An asparagine at the end of a helix was the most distinctive residue of this site, because the antibody's CDR-H3 held it through backbone hydrogen bonds. The target was an HTH domain-containing protein from Erysipelotrichaceae, possibly just one domain of it, and the binder was an antibody Fv. All structures were computer models, and every effect on binding was predicted from them rather than measured.

Target sequence: MSRHVFTDEQIKELNNNPYVISVTPKYVNYSEEFKKLFLKDYNDGMPPIDIFKKYGFDPDLLGEQRRHNFVKRIKRQSQRLDGFKDMRKVNSGRP

Starting Fv: VH: QVQLQQSGPELVKPGASVKISCKASGYTFTSYFMSWVKQRPGEGPEWIGRIKARTGIISSTGKFKDKATLTADKSSNTAYIHLSSLTSEDSAVYFCARGDIAFALAYWGQGTTLTVSS VL: DIQMTQSPASLSASVGEAVTITCRLSENVSDNLAWYQQKQGKSPQLLVYRSSQLAEGVPSRFSGSGSGTQFSLKINSLQPEDFGTYYCQHVKFESSTFGGGTKLEIK

In silico complex, binder last:
Amino acid sequence: MSRHVFTDEQIKELNNNPYVISVTPKYVNYSEEFKKLFLKDYNDGMPPIDIFKKYGFDPDLLGEQRRHNFVKRIKRQSQRLDGFKDMRKVNSGRP
Amino acid sequence: QVQLQQSGPELVKPGASVKISCKASGYTFTSYFMSWVKQRPGEGPEWIGRIKARTGIISSTGKFKDKATLTADKSSNTAYIHLSSLTSEDSAVYFCARGDIAFALAYWGQGTTLTVSS
Amino acid sequence: DIQMTQSPASLSASVGEAVTITCRLSENVSDNLAWYQQKQGKSPQLLVYRSSQLAEGVPSRFSGSGSGTQFSLKINSLQPEDFGTYYCQHVKFESSTFGGGTKLEIK
Repeated sequence: MSRHVFTDEQIKELNNNPYVISVTPKYVNYSEEFKKLFLKDYNDGMPPIDIFKKYGFDPDLLGEQRRHNFVKRIKRQSQRLDGFKDMRKVNSGRP
Repeated sequence: QVQLQQSGPELVKPGASVKISCKASGYTFTSYFMSWVKQRPGEGPEWIGRIKARTGIISSTGKFKDKATLTADKSSNTAYIHLSSLTSEDSAVYFCARGDIAFALAYWGQGTTLTVSS
Repeated sequence: DIQMTQSPASLSASVGEAVTITCRLSENVSDNLAWYQQKQGKSPQLLVYRSSQLAEGVPSRFSGSGSGTQFSLKINSLQPEDFGTYYCQHVKFESSTFGGGTKLEIK
């Protein structure tokens, strides 16, 4: 699952969730609200897979690598004074 | 064509249990959340919860967590709500409804009337 | 819990008039607000999702607006089929609440 790009049906399914701003075949752009909710639950000790489920995501559809990368990104963003702004521009050039 | 066909009306005694079904057709049943909504006569709708058959993921309001159990059967494309320990307060029409964009309830079953009387 | 106040609770209007129904919430829900119409004895029907997007088949005389904590449904040039009860709904995955309803009657 995590090795494949999203199909059109998977993109449609993901776009139904209001915590999604947009989705491309390769990644999901989550809302700032979701990032804050996720980080709070993560810091309270909830496993990442269970946090995704709690907010209506199918963790197998996302795949392990995408979940891992999201956690890494969220932790990095939480270290900034302006909170969870859209950080795609900051990270878009990284190899 | 998306269609949600619910089981027929139920007349039951207080303390009993009931299981209402919602058979889906015209879409990929396992890819969408199915919600259940209660509406007592003369009142507004009240959201109970939702379930996605592929994942078994459920969310529901605290008011209904001990009253209602949501299940889904992928092989028959059918969602169920099981209501237990029935009282007159449970007398209502129960709807299934499929969530769509932003989880808005775009498709509704015809409703199932539950009457709980002694 | 998100508190929702839908107003007015009822109103009377004539065919051809315009009406506005409001929904106020105790918390910011961004654009996660839907509107439904329900005729007596029928299932609710979705009119608007994401605060302002018309559902398929809904006439353009319906429009939704607002964001955050205050939302409106406007019906321009009322038709006989528009009389019924209207509900707003906020939607989170983990919970959802309907407003108290607005009964729209023929004057």

Numbering runs sequentially along each chain, with no antibody scheme applied. At the start, heavy-chain Ile101, Ala102 and Phe103 bonded to that asparagine, target Asn16. Heavy-chain Lys52 and Arg54 formed salt bridges with target Glu13, and the arginine also reached target Asp58. Light-chain Phe93 lay against target Lys54, Tyr55 and Gly56.

## Design 1: CDR-H3 and L3

Heavy-chain D100E/I101A with light-chain F93N ranked far lower than the start, which remained the running best. No reliable bound structure emerged. A small polar asparagine may have been a poor replacement for the ring that covered target Lys54 to Gly56, but the heavy-chain substitutions near target Asn16 could also have contributed.

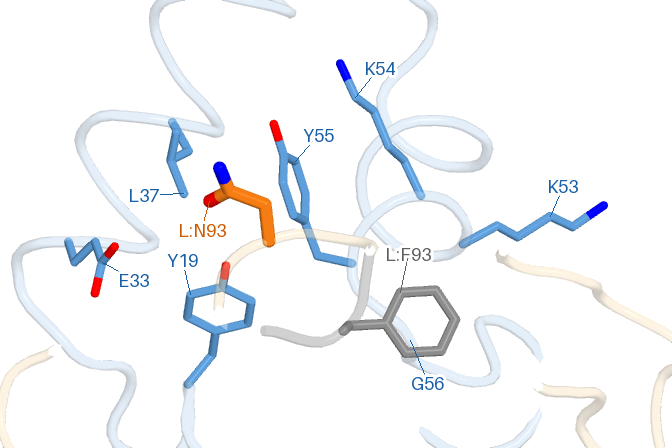
Light-chain F93N is overlaid on the earlier pose near target Lys54, Tyr55 and Gly56, with the old side chain gray, the new one orange and target residues blue. Each close-up shows one of several predicted models, with close polar atoms joined by dashes; a bond that most other predictions lack is treated as absent in the text.

## Design 2: CDR-H3

Predicted affinity fell with heavy-chain D100S/F103L. Serine only grazed target Asn16, as aspartate had. Leucine kept the backbone bond to target Asn16 and the packing against Pro18, but lost the phenylalanine's contact with Asn17. That reduced coverage may explain the fall, which came despite a new hydrogen bond from light-chain Arg50 to the backbone of target Val20.

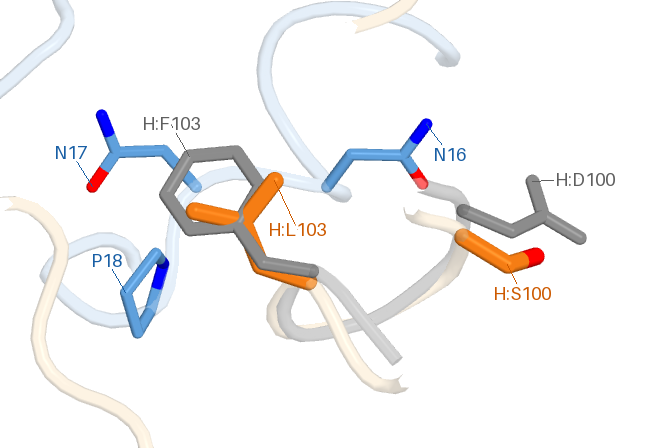
Heavy-chain D100S/F103L is shown beside target Asn16, Asn17 and Pro18.

## Design 3: CDR-H1 and H3

Heavy-chain Y32I/F33Y/I101L ranked about level with the start and was not kept. The new tyrosine still rested on target Gly56 and added a hydrogen bond to its backbone. However, the leucine lost its predecessor's backbone bond to target Asn16, and heavy-chain Ile32 no longer brushed target Lys12. The gain and losses may have cancelled.

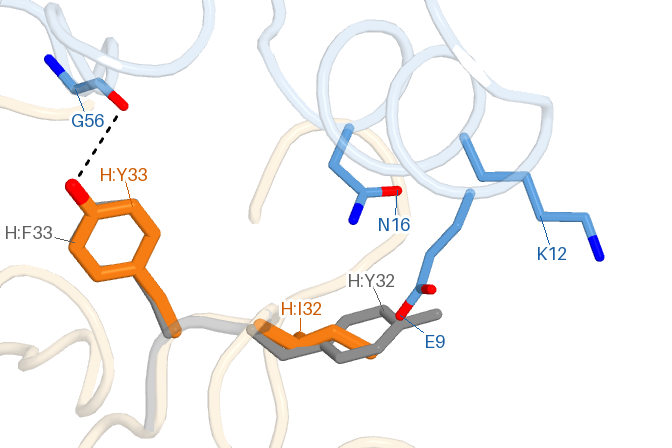
Heavy-chain Y32I/F33Y appears with target Glu9, Lys12, Asn16 and Gly56.

## Design 4: CDR-H2 and H3

Heavy-chain R54P/I101V was predicted to diminish binding greatly, and the Fv could not be placed with confidence. Proline cannot reproduce the arginine's salt bridges to target Glu13 and Asp58, and it restricts the loop backbone. That made it a likelier cause than the conservative valine, although the two were not separated here.

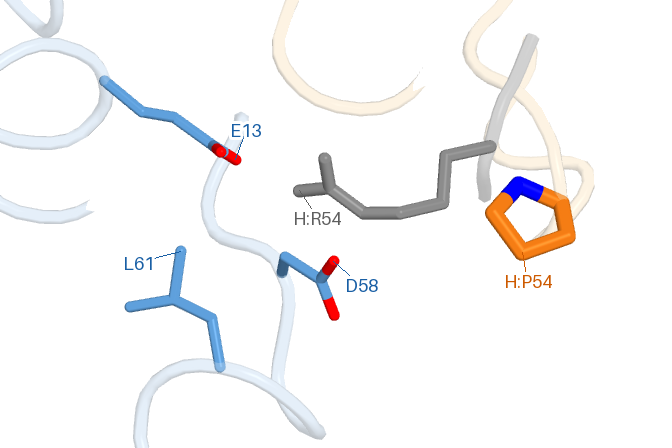
Heavy-chain R54P is shown near target Glu13, Asp58 and Leu61.

## Design 5: CDR-H3 and L3

Heavy-chain A102G with light-chain F93V ranked higher and became the running best. Glycine preserved the backbone bond to target Asn16. Valine stayed against target Tyr55 but exchanged Lys54 and Gly56 for Pro18 and Tyr19, whose rings offer a suitable surface for a compact hydrophobic side chain. Heavy-chain Asp100 also gained a salt bridge to target Lys12. The smaller residues may have let the loops settle differently, but neither could be credited alone. Both were carried forward.

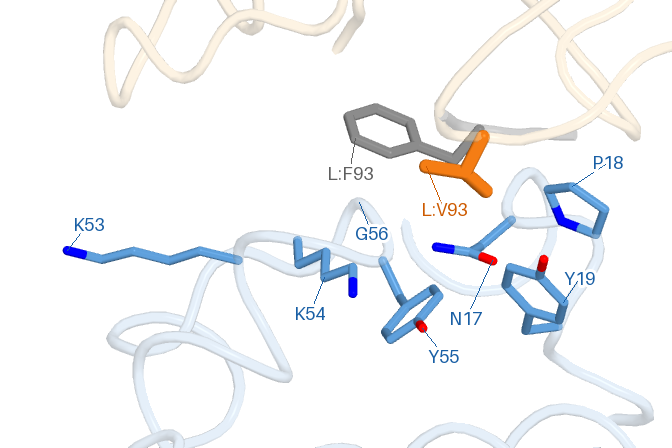
Light-chain F93V is shown among target Pro18, Tyr19, Lys54, Tyr55 and Gly56.

## Design 6: CDR-L1 and L3

Light-chain S30Y/E94L left predicted affinity essentially unchanged. Tyrosine reached target Glu33, where serine had made no steady contact, and leucine packed against target Lys54 and Tyr55, which glutamate only skimmed in the running best. The added contact brought no evident benefit, and the pair was dropped.

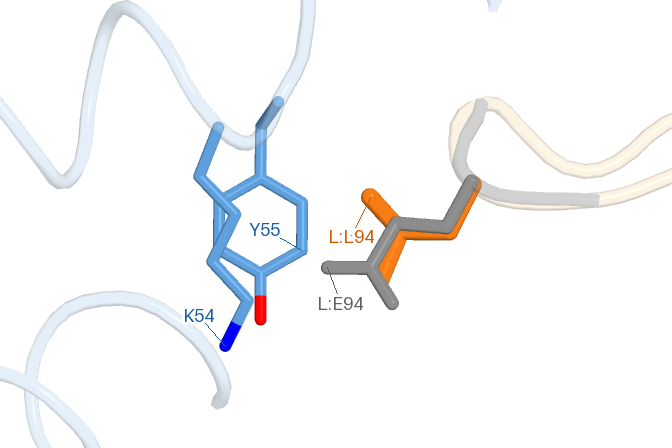
Light-chain E94L appears beside target Lys54 and Tyr55.

## Design 7: CDR-H1

With heavy-chain T28K/S31N/Y32E, predicted affinity was lower. The threonine and serine had both hydrogen-bonded to target Glu9. Lysine formed a salt bridge there instead, asparagine made only glancing contact, and glutamate gained a hydrogen bond to target Asn16. Exposed charge pairs often yield little because water competes for them, so the new interactions perhaps failed to repay the loss of the original bonds.

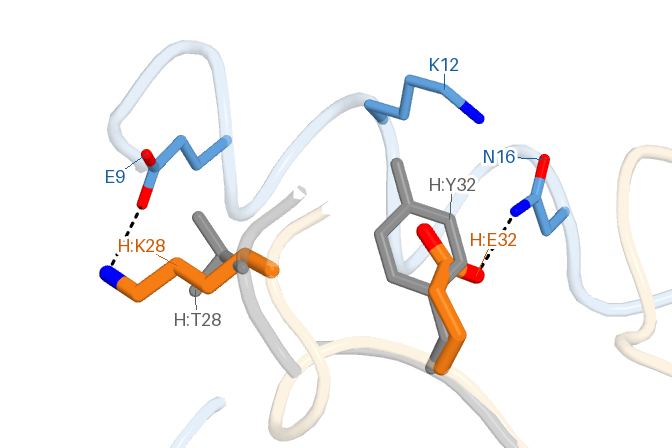
Heavy-chain T28K/Y32E is shown with target Glu9, Lys12 and Asn16.

## Design 8: CDR-H1 and L3

Predicted affinity fell steeply for heavy-chain S31H with light-chain E94S. Histidine may have been too bulky where serine had bonded to target Glu9, while the replaced glutamate had only lightly touched target Lys54 and Tyr55. With no trustworthy model of the complex, that explanation stayed tentative.

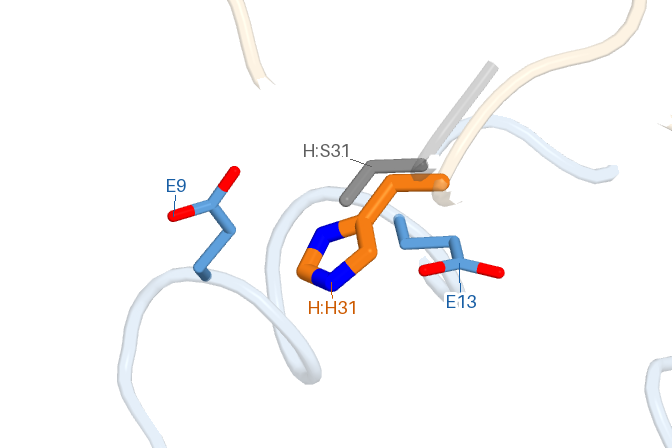
Heavy-chain S31H is laid onto the earlier pose near target Glu9 and Glu13.

## Design 9: CDR-H2 and H3

Heavy-chain R54P/D100R ranked far lower and gave no dependable pose. Both substitutions removed salt-bridge partners, the original arginine for target Glu13 and Asp58 and the aspartate for target Lys12. The new arginine would also have brought a positive charge near that lysine, so poor charge matching was a plausible cause.

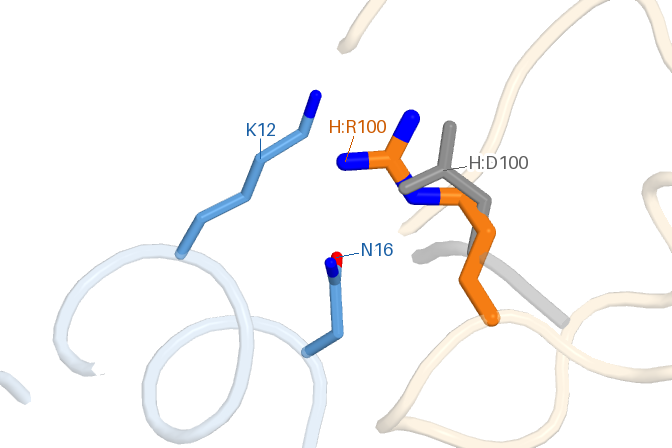
Heavy-chain D100R appears near target Lys12 and Asn16.

## Design 10: CDR-H3 and L1

Heavy-chain D100N/F103Y plus light-chain N32D was predicted to diminish binding sharply, with the bound arrangement left uncertain. The first substitution removed the charge paired with target Lys12, and the second added a hydroxyl to the ring covering target Asn16 to Pro18. The third put a charge near that nonpolar proline. Any of these could have been costly.

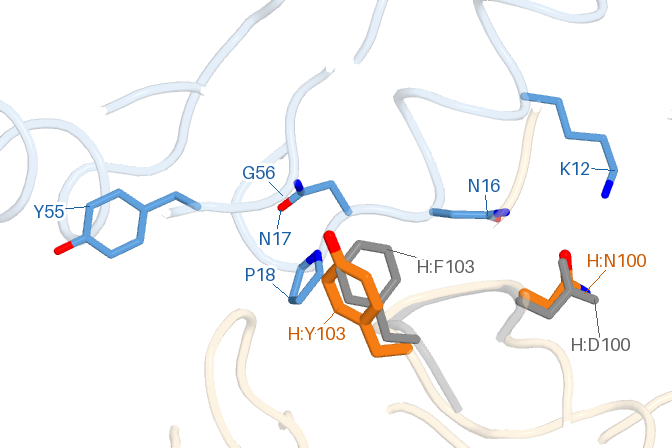
Heavy-chain D100N/F103Y is overlaid on the earlier pose beside target Lys12, Asn16, Asn17 and Pro18.

## Design 11: CDR-H2 and H3

Predicted affinity was far lower for heavy-chain R54Y/F103Y, and no convincing complex formed in the model. A neutral tyrosine could not replace the salt bridges to target Glu13 and Asp58. The extra hydroxyl near target Asn17 and Pro18 was again suspect, but again came alongside a lost charge.

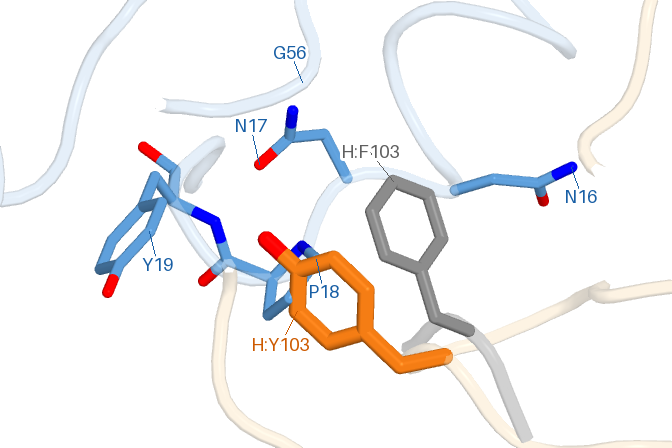
Heavy-chain F103Y is placed on the earlier pose near target Asn16, Asn17, Pro18 and Tyr19.

## Design 12: The heavy-chain CDRs

Heavy-chain Y32D/I57L/G102V ranked much lower, leaving its contacts unresolved. A branched valine may have crowded the backbone bond to target Asn16, which both alanine and glycine had allowed. The design also removed a ring near target Lys12 and reshaped the side chain resting on target Lys53, so the cause was not isolated.

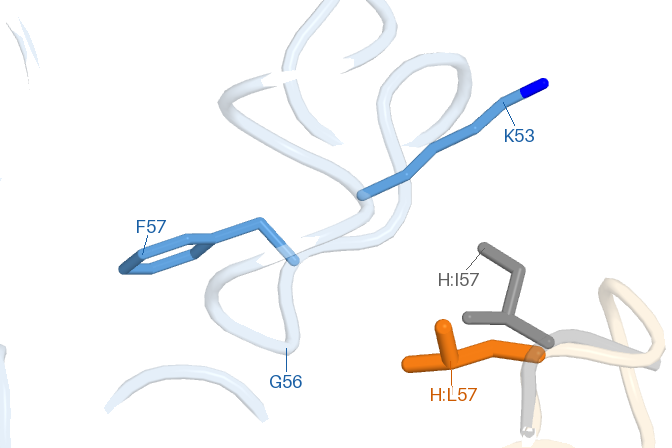
Heavy-chain I57L is superimposed on the earlier pose by target Lys53, Gly56 and Phe57.

## Design 13: CDR-H2 and H3

After heavy-chain K52R/R54Q/G102S, predicted affinity fell heavily, and the model offered no reliable placement. The first substitution kept a positive charge near target Glu13, but glutamine removed the one shared between target Glu13 and Asp58. One basic residue may have been insufficient there, or serine may have disturbed the close approach to target Asn16.

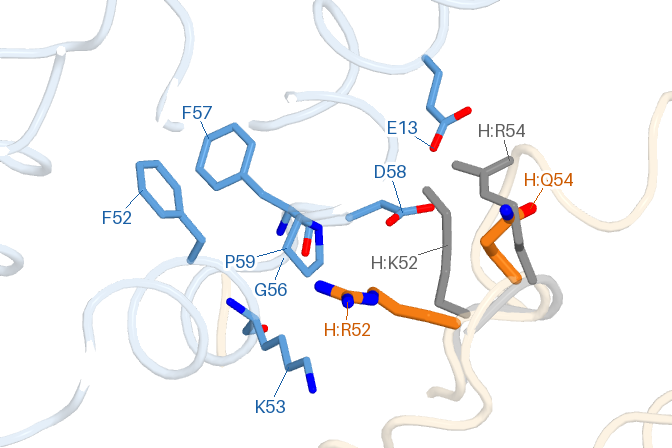
Heavy-chain K52R/R54Q is laid onto the earlier pose with target Glu13, Lys53 and Asp58.

## Design 14: The heavy-chain CDRs

Heavy-chain T28Y/R54M/D100N ranked far below the running best and had no well-defined pose. Methionine offered length but no charge for target Glu13 and Asp58, and asparagine could not form a salt bridge with target Lys12. The threonine bonded to target Glu9 was gone too, so several polar anchors were probably lost together.

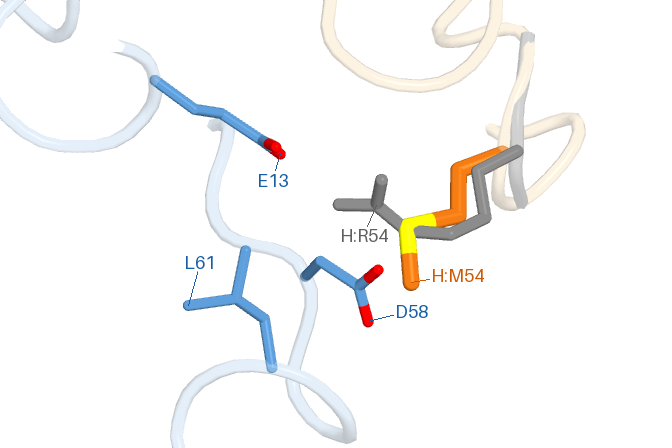
Heavy-chain R54M is overlaid on the earlier pose near target Glu13, Asp58 and Leu61.

## Design 15: CDR-H1 and L1

Heavy-chain F33W with light-chain S30Y/N32H was predicted to boost binding, and all three entered the running best. Tryptophan kept a ring over target Gly56, whose lack of a side chain lets flat groups approach closely. Tyrosine lay against target Glu33. Histidine packed against target Pro18, which asparagine had only brushed, and hydrogen-bonded to target Glu33.

Elsewhere, light-chain Arg50 gained a hydrogen bond to the backbone of target Asn17, while heavy-chain Asp100 lost its salt bridge to target Lys12. Since light-chain S30Y had brought no net gain as part of design 6, the histidine or tryptophan may have mattered more, though neither was tested alone.

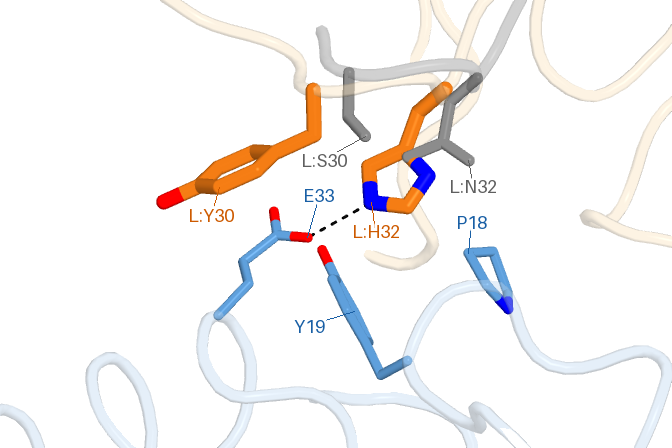
Light-chain S30Y/N32H is shown with target Pro18, Tyr19 and Glu33.

## Design 16: CDR-H3 and L3

Predicted affinity held about steady for heavy-chain I101V with light-chain E94L, and neither was kept. Valine retained the backbone bond to target Asn16, which supported proline as the main problem in design 4. Leucine traded the glutamate's hydrogen bond to target Tyr19 and packing against Tyr55 for contact with Lys54. Light-chain Arg50 gained a bond to the backbone of target Val20, possibly compensating.

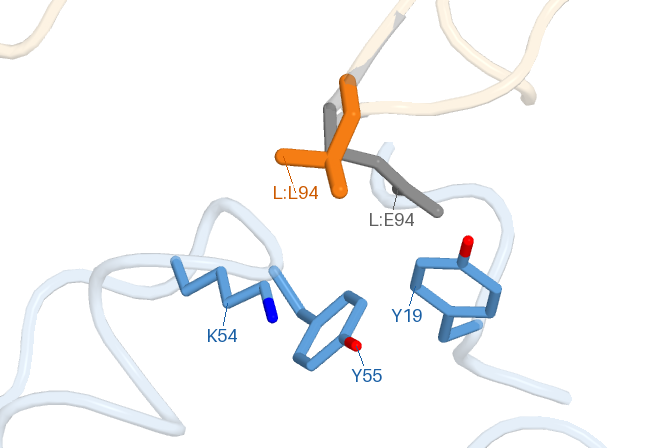
Light-chain E94L appears with target Tyr19, Lys54 and Tyr55.

## Design 17: CDR-H3 and L3

Heavy-chain I101W with light-chain V93A ranked far lower. Tryptophan kept the backbone bond to target Asn16, while alanine still touched target Tyr19 and Tyr55 but no longer reached Pro18. These modest contact changes did not fully explain so large a fall. Looser packing around the alanine and difficulty accommodating the tryptophan were both possible.

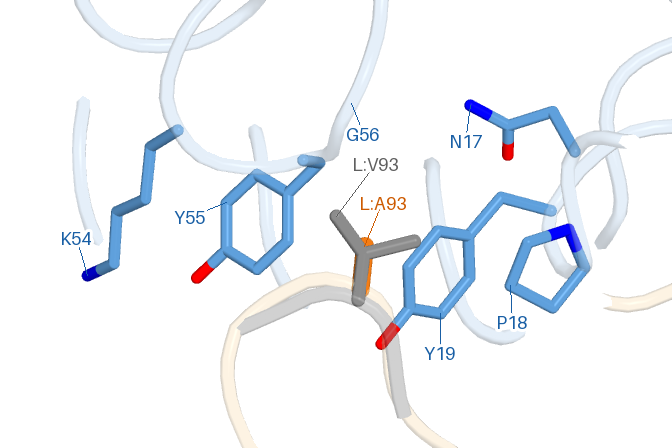
Light-chain V93A is shown among target Pro18, Tyr19 and Tyr55.

## Design 18: The heavy-chain CDRs

Heavy-chain S31R/S59D/D100R was predicted to diminish binding severely, and no credible pose was found. Arginine near target Glu9 and aspartate near target Lys54 looked complementary in charge, but the former displaced a small hydrogen-bonding serine. Its bulk, or the charge reversal near target Asn16, may have outweighed any attraction.

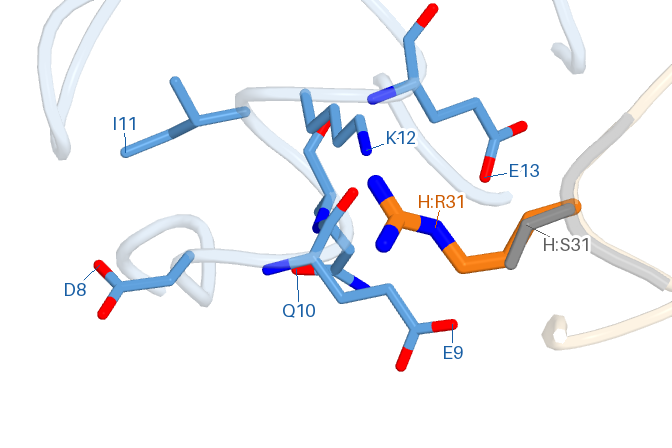
Heavy-chain S31R is placed on the earlier pose beside target Glu9, Lys12 and Glu13.

## The resulting Fv

The overall best was design 15, carrying heavy-chain F33W/A102G and light-chain S30Y/N32H/F93V. It ranked far higher than the start, and its interface was modelled with confidence.

Final Fv: VH: QVQLQQSGPELVKPGASVKISCKASGYTFTSYWMSWVKQRPGEGPEWIGRIKARTGIISSTGKFKDKATLTADKSSNTAYIHLSSLTSEDSAVYFCARGDIGFALAYWGQGTTLTVSS VL: DIQMTQSPASLSASVGEAVTITCRLSENVYDHLAWYQQKQGKSPQLLVYRSSQLAEGVPSRFSGSGSGTQFSLKINSLQPEDFGTYYCQHVKVESSTFGGGTKLEIK

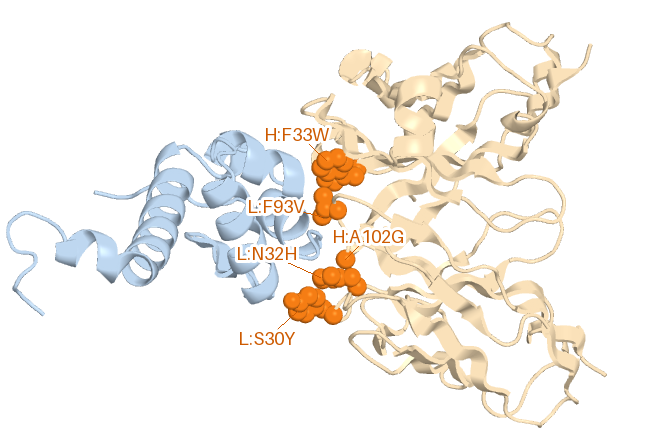
The whole final complex is shown with the target pale blue, the binder pale orange and side chains that differ from the start as orange spheres.

At the center, the predictions favored backbone bonds from heavy-chain positions 101 to 103 to target Asn16, with a medium aliphatic residue at 101, glycine at 102 and phenylalanine at 103. They favored positive heavy-chain Lys52 and Arg54 facing the acidic patch of target Glu13 and Asp58, and small hydroxyl-bearing heavy-chain Thr28 and Ser31 beside target Glu9.

For packing, the preferred combination had an aromatic ring at heavy-chain 33 over target Gly56 and a compact light-chain Val93 against target Pro18, Tyr19 and Tyr55. Light-chain Tyr30 and His32 extended the interface to target Glu33, while light-chain 94 tolerated either glutamate or leucine.

The predictions argued against removing the charge at heavy-chain 54, enlarging heavy-chain 31 or 102, or placing alanine or asparagine at light-chain 93. Every design that replaced heavy-chain Asp100 also ranked lower, even though its salt bridge was absent from the final model. Because substitutions always came in groups, these preferences were best supported as a combination: preserved polar anchors, with closely fitting side chains around them.